The target is an HTH asnC-type domain-containing protein from bacteria.

Target sequence: MDAIDKKILTILQSRARIKKSEMARELKLPQTTLRERVRRLEESGVIKNYRAVIDPEKIGMAVQALVAITLDRHESSDIRSFEKGIKTIPNIKACYHLSGRFDYMLHVVAKDLQQLGDLVKVGITSLPDFGRCETYLVFSEVESARTWPFEDQNG

Starting nanobody, numbered sequentially along the chain: QWQLVESGGGLVQAGGSLRLSCTASGFTVSTYEIGWYRQTAGNEREWVAFILTDGRTNYADSVKGRFTISRDNAKNTVYLQMNSLKPEDTAVYYCAARKFSSPFVVEPIKYWGQGTPVTVSS

Folding the sequences together gives this model.
Amino acid sequence: MDAIDKKILTILQSRARIKKSEMARELKLPQTTLRERVRRLEESGVIKNYRAVIDPEKIGMAVQALVAITLDRHESSDIRSFEKGIKTIPNIKACYHLSGRFDYMLHVVAKDLQQLGDLVKVGITSLPDFGRCETYLVFSEVESARTWPFEDQNG
Amino acid sequence: QWQLVESGGGLVQAGGSLRLSCTASGFTVSTYEIGWYRQTAGNEREWVAFILTDGRTNYADSVKGRFTISRDNAKNTVYLQMNSLKPEDTAVYYCAARKFSSPFVVEPIKYWGQGTPVTVSS
């Protein structure tokens, strides 16, 4: 991945719907060269997919939480069973397997606190090898850099 | 000081029914989430059902529609009514109690019973 590819990725991370003609002009590239580079980034999996970023509040998901989970595992436990169960719960937007005092951190959305409580008390505690959890309500998101840094990127 | 005692297990033919009881002493069942778990030799224990302090219940997919959990506060007892039993329901059944220390913290299981064996013959 060269400096041109890094510039392409920088643009696409914030302006995914930019027209190829406009991006080619900004990068001072022929359109054919740009299209080939973008295609290779997509086919290689450097660009995994393109997705809309949706405001959860505007779709009625007013509550977000992080749910920290510790499993009660024994020698015959298979963590894949827990992870498979997580995938069946649509309100879980992300699941991170962690080092440290917790085994997993879930990013959860719900329409209200009642739904969040039901998800935790009924849905999550029912998962294989569930031991303990702590739920942290998200009051707000403090904005941070939304783009991945690249080694040669200046500012 | 605290104790959970299961009873009602035994041998039953496929299609039959059993009612398991879980009686607590030393604490009040209505202040805990009470769950039933089952285990066959050499395998992970499997969650079966629970009843929350507010009376809401949930069931594993494998028993949904066949098993019913209920609570009798006067007898300090939780029941598991098991209907339409299948050979794969054969296991040692344990009751267990856990407490939610707040709406935001689910504690590990604090009390386990000794287990009651259930055998479902074909």

All structures and changes in binding here are predictions, not measurements.

Trial 1. How does the starting binder respond to F50Q and V106D?

Result: The pair is predicted to be severely damaging. Originally, Phe50 in CDR2 touches target Val122, while Val106 in CDR3 nestles against target Thr125, Phe130 and Cys133. The variant cannot be placed reliably, plausibly because polar side chains suit these largely nonpolar surfaces poorly.

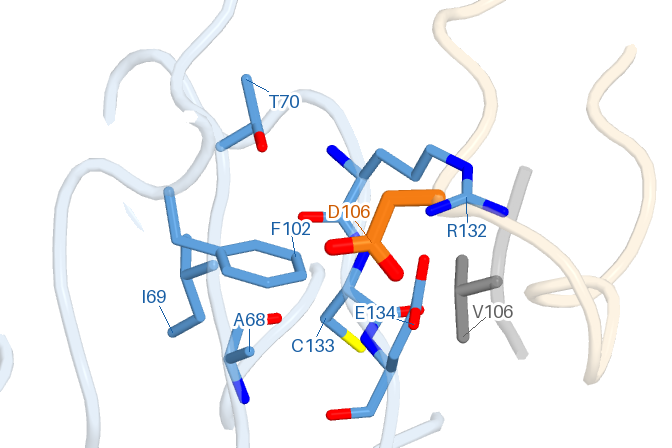
V106D is overlaid on the earlier pose near target Arg132, Cys133 and Glu134, with the old side chain gray, the new orange and the target blue. Each close-up shows one of several predicted models, with close polar atoms joined by dashes; a bond that most other predictions lack is treated as absent in the text.

Trial 2. What follows from N58G, R98K and P108G?

Result: The calculation strongly disfavors them and finds no convincing complex. In the baseline, still the starting design, CDR2's Asn58 hydrogen-bonds to target Val122 and Ser126, while CDR3's Arg98 and Pro108 rest on target Phe130 and Arg132, respectively. The glycines may cost both packing and rigidity.

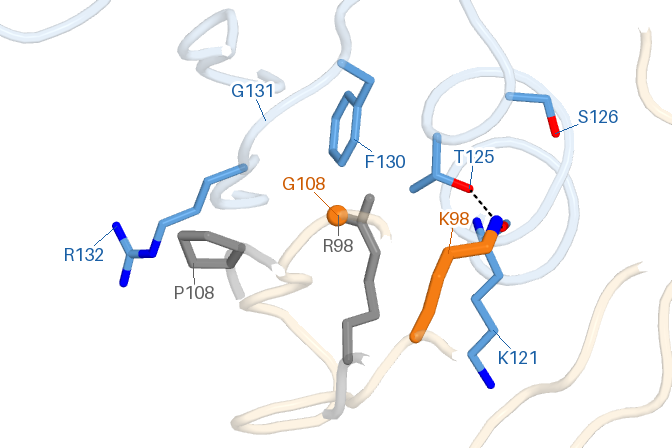
R98K and P108G appear with target Phe130, Gly131 and Arg132.

Trial 3. What do F50V and F100D do?

Result: They are predicted to be advantageous, and both enter the baseline. In CDR3, Asp100 forms a salt bridge with target Lys121, which phenylalanine only leaned against, and CDR1's Glu33 gains a bridge to the same lysine. Binder Val50 loses steady contact with target Val122. Charge pairing may explain the gain, though neither replacement is tested alone.

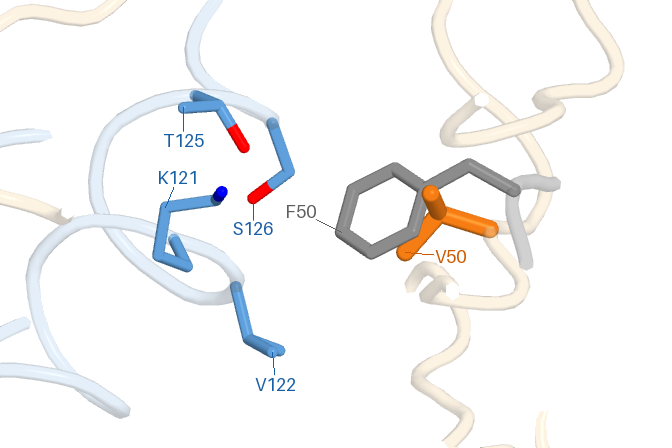
F50V is shown with target Lys121 and Val122.

Trial 4. How do N58M, F104G and E107D fare?

Result: This set is heavily disfavored by the calculation. Binder Met58 touches target Asp118 and Val122, and Asp107 preserves CDR3's salt bridge to target Arg132. In the same loop, Gly104 keeps backbone bonding to target Thr135 but lacks the ring that covered Thr135 and Leu137, a likely contributor to the loss.

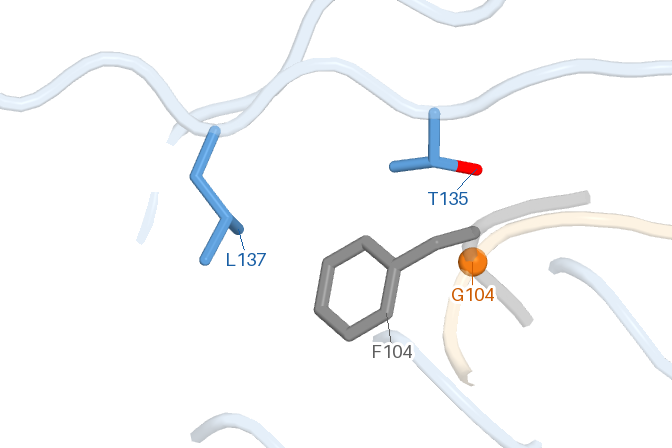
F104G is shown beside target Thr135 and Leu137.

Trial 5. What happens with R56S, V106Y and P108Q?

Result: Severe damage is predicted, with no dependable binding arrangement. Serine cannot reproduce the salt bridge from CDR2's Arg56 to target Asp118, and tyrosine may be too bulky for binder Val106's place against target Phe130 and Cys133.

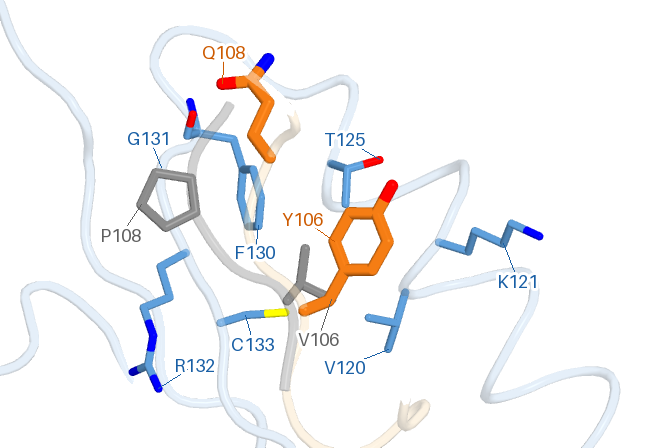
V106Y and P108Q appear with target Phe130, Arg132 and Cys133.

Trial 6. What is the effect of F104L with P108A?

Result: The calculation strongly disfavors the pair, leaving the binder's placement uncertain. Both side chains stay nonpolar, which suggests that shape matters where the baseline's rings meet target Thr135, Leu137 and Arg132.

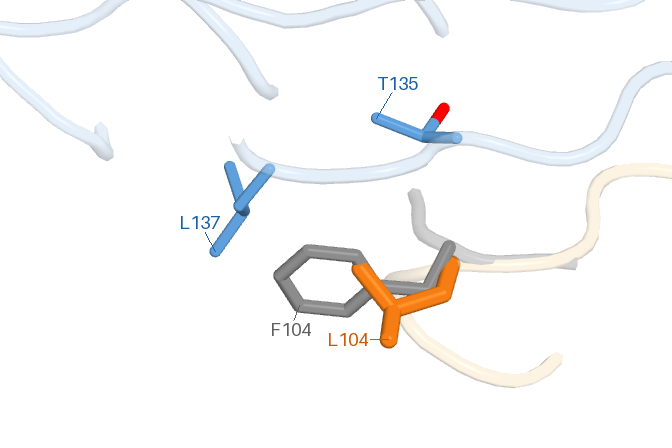
F104L is drawn with target Thr135 and Leu137.

Trial 7. How does the baseline take N58L and P103E?

Result: These replacements are predicted to be very damaging, and no trustworthy complex emerges. CDR3's Pro103 ordinarily fits against Gly117, Val120 and Lys121 on a target helix. Glutamate may loosen the loop and push charge into a snug site.

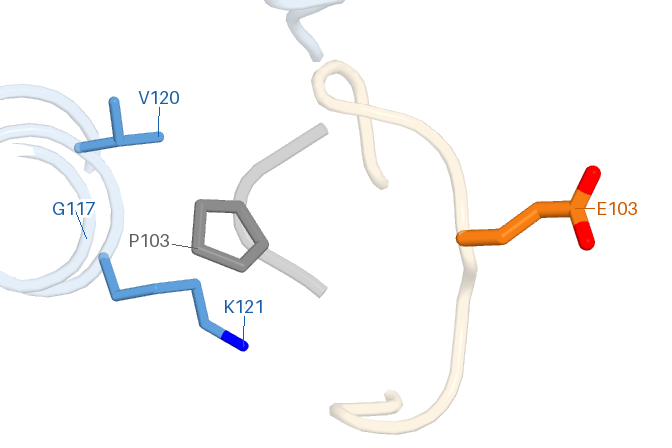
P103E is overlaid on the earlier pose near target Gly117, Val120 and Lys121.

Trial 8. What comes of N58V and S101E?

Result: They are disfavored by the calculation. Binder Val58 still touches target Val122, but CDR3's Glu101 loses the backbone hydrogen bond that serine made to target Lys121 and finds no stable partner. An acid near this lysine apparently needs suitable geometry too.

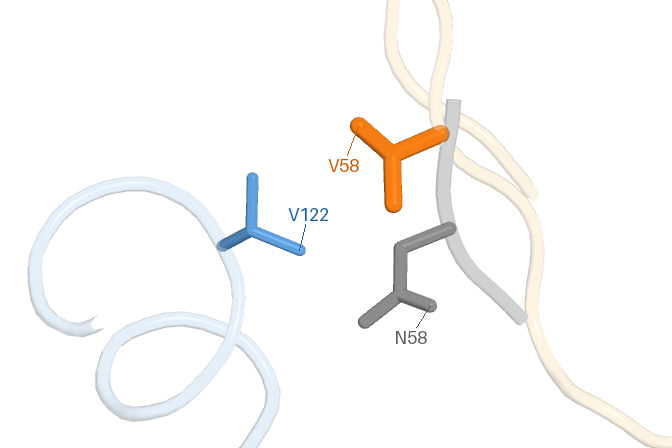
N58V is shown with target Val122.

Trial 9. What about R98V, D100L and V106I?

Result: The combination is predicted to be highly damaging. Leucine cannot keep binder Asp100's salt bridge to target Lys121, and valine may fall short of target Phe130, which binder Arg98 reaches. Without a reliable structure, the blame cannot be divided.

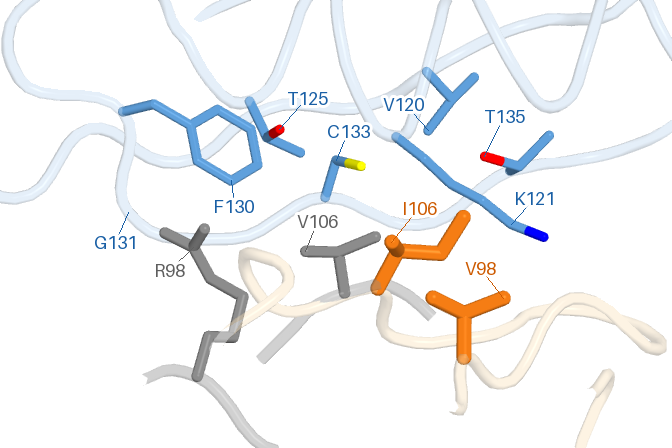
V106I and R98V appear with target Val120, Phe130 and Cys133.

Trial 10. How do R98Q, S101N and F104Y compare with the baseline?

Result: They are strongly disfavored, and the calculation settles on no credible placement. These CDR3 positions normally meet target Phe130, Lys121 and the Thr135 and Leu137 patch, respectively. Tyrosine's added hydroxyl might fit poorly, but its effect is not isolated.

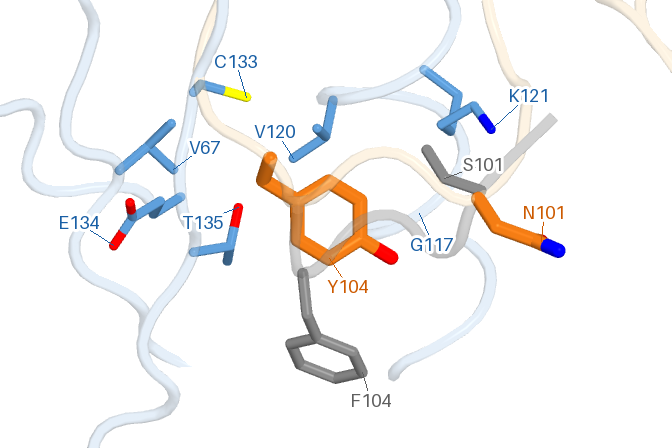
F104Y and S101N are overlaid on the earlier pose near target Lys121 and Thr135.

Trial 11. What do R98T, S102D and F104S bring?

Result: A large loss in binding is predicted, with the complex unresolved. CDR3's Ser102 only grazes target Lys121, so shrinking binder Arg98 and Phe104 seems the likelier cause, although the new charge could contribute.

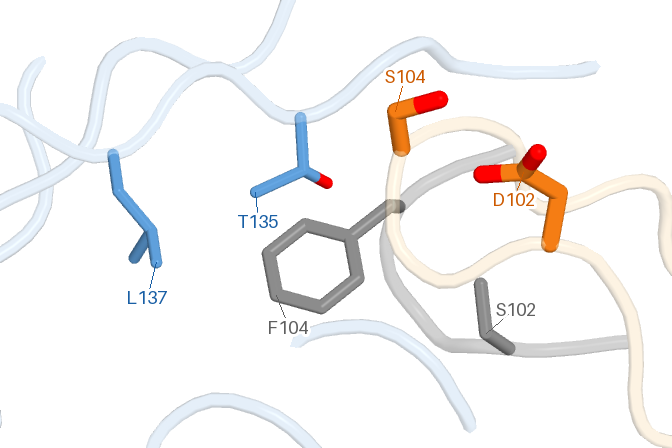
F104S and S102D are drawn with target Thr135 and Leu137.

Trial 12. Where do R56N, N58D and V105G lead?

Result: The calculation heavily disfavors them and yields no reliable pose. CDR2 gives up its positive partner for target Asp118 and gains an acid that could repel it. CDR3's Val105 only brushes the target, but glycine may slacken the loop.

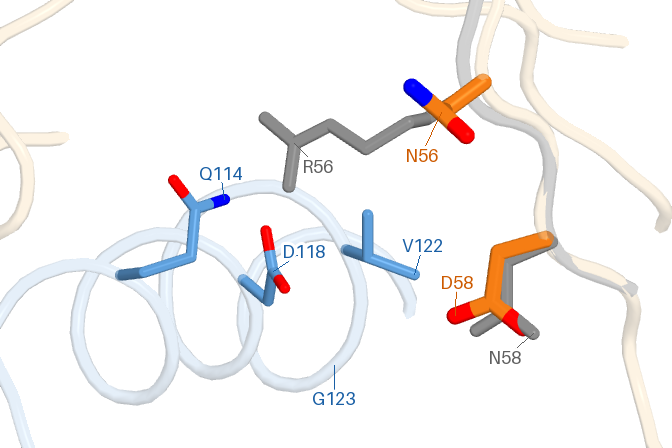
R56N and N58D are overlaid on the earlier pose near target Asp118 and Val122.

Trial 13. What is expected of N58S, S101K and V106P?

Result: They are predicted to be severely damaging, with no clear binding mode. Proline lacks an amide hydrogen and may disrupt backbone pairing between binder position 106 and target Cys133. Binder Lys101 could also repel target Lys121.

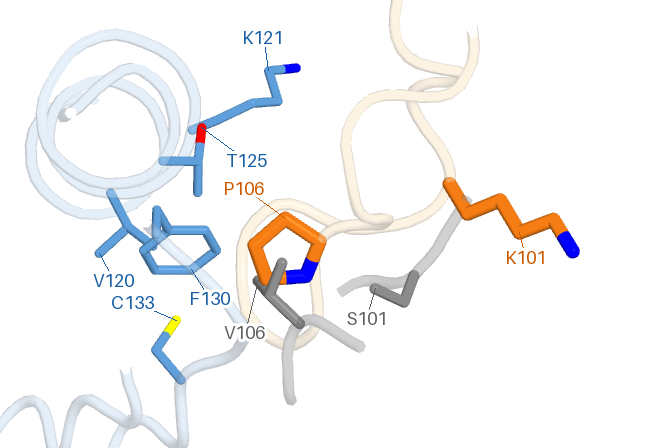
V106P and S101K appear with target Lys121, Phe130 and Cys133.

Trial 14. How does the design respond to L52F, F104Y and P108L?

Result: It is strongly disfavored by the calculation. The binder adopts a different pose: CDR2's position 52 moves from target Val122 to Arg39, binder Tyr104 lies against target Arg17 and Lys19, and binder Leu108 has no lasting contact. The larger side chains may not fit the original site.

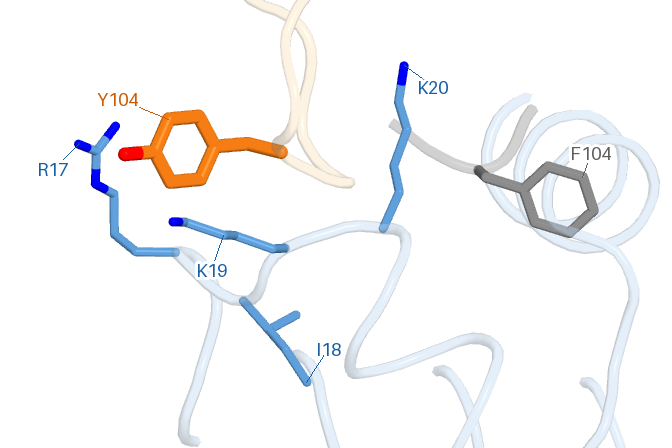
F104Y is shown near target Arg17 and Lys19, with the old binder overlaid on the variant's pose.

Trial 15. What happens with R56K and P103A?

Result: The pair is predicted to be tolerated, with essentially no change, and is not carried forward. Binder Lys56 maintains the salt bridge to target Asp118. Binder Ala103 loses target Gly117 but retains packing against Val120 and Lys121 and the backbone bond to Thr135, so the main chemistry survives.

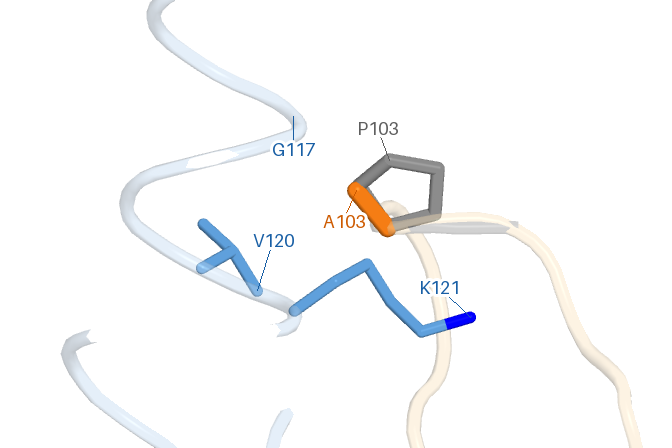
P103A is drawn with target Gly117, Val120 and Lys121.

Trial 16. What follows from E33D, N58F and V106I?

Result: The calculation favors them, and all three join the baseline. Binder Asp33 keeps the bridge to target Lys121. Binder Phe58 rests on target Val122, now joined by framework Trp47. Binder Ile106 adds target Val120 to valine's contacts. Fuller nonpolar packing probably helps, though no single replacement can be credited. Since V106I fits here, its companions are the likelier culprits in trial 9.

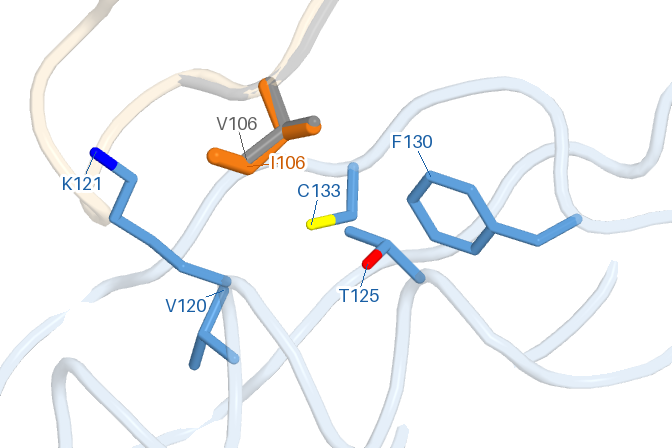
V106I is shown with target Val120, Phe130 and Cys133.

Trial 17. How do R98Y, F104V and V105A fare?

Result: Heavy damage is predicted, and the binder cannot be positioned with confidence. Tyrosine may not reproduce binder Arg98's hydrogen bond to the target's Gly131 backbone, while valine offers target Thr135 and Leu137 less surface than phenylalanine.

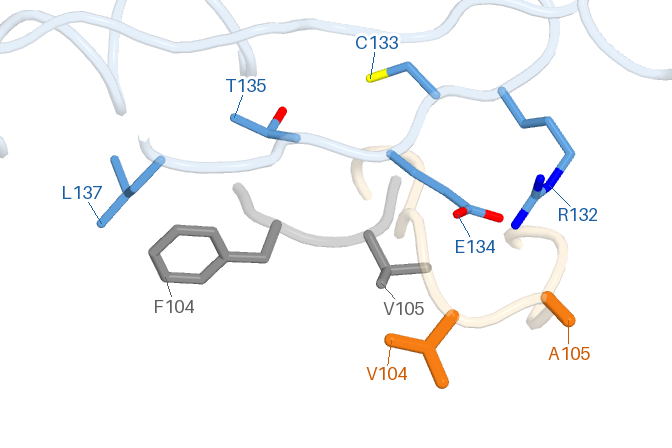
F104V and V105A are overlaid on the earlier pose near target Glu134, Thr135 and Leu137.

Trial 18. What is the effect of F104Q with P108Q?

Result: The pair is strongly disfavored by the calculation, with no convincing complex. Flexible, polar glutamines probably substitute poorly for the rings that lie against target Thr135, Leu137 and Arg132.

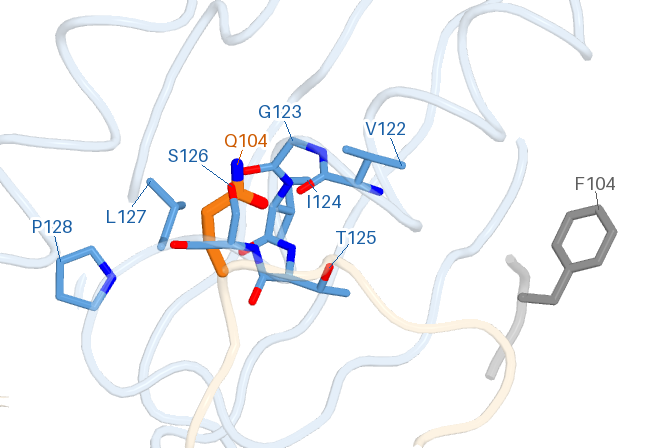
F104Q is overlaid on the earlier pose near target Thr125 and Ser126.

The best design comes from trial 16. It carries E33D, F50V, N58F, F100D and V106I, has a confidently modelled interface, and is predicted to bind far better than the start.

Final sequence: QWQLVESGGGLVQAGGSLRLSCTASGFTVSTYDIGWYRQTAGNEREWVAVILTDGRTFYADSVKGRFTISRDNAKNTVYLQMNSLKPEDTAVYYCAARKDSSPFVIEPIKYWGQGTPVTVSS

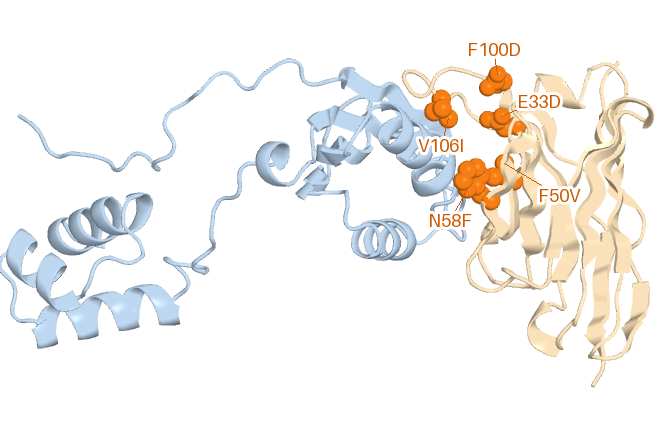
The final complex shows the target in pale blue and the binder in pale orange, with side chains that differ from the start as orange spheres.

The predictions favor a binder whose CDR3 pairs its backbone with the target strand at Cys133 and Thr135. Along that loop, they favor phenylalanine at 104, a branched nonpolar side chain such as isoleucine at 106, proline at 108 and arginine at 98, with compact proline or alanine at 103. Every variant altering binder position 98, 104 or 108 fares much worse, though always alongside other replacements.

Against the target helix, the predictions favor acids at binder positions 33 and 100 for target Lys121, a positive side chain at 56 for target Asp118, and nonpolar residues at 47, 50, 52 and 58 around target Val122. They argue against combinations that remove those salt bridges, replace binder Ser101, introduce glycines into the contact loops, or put charge, an aromatic ring or proline at binder position 106.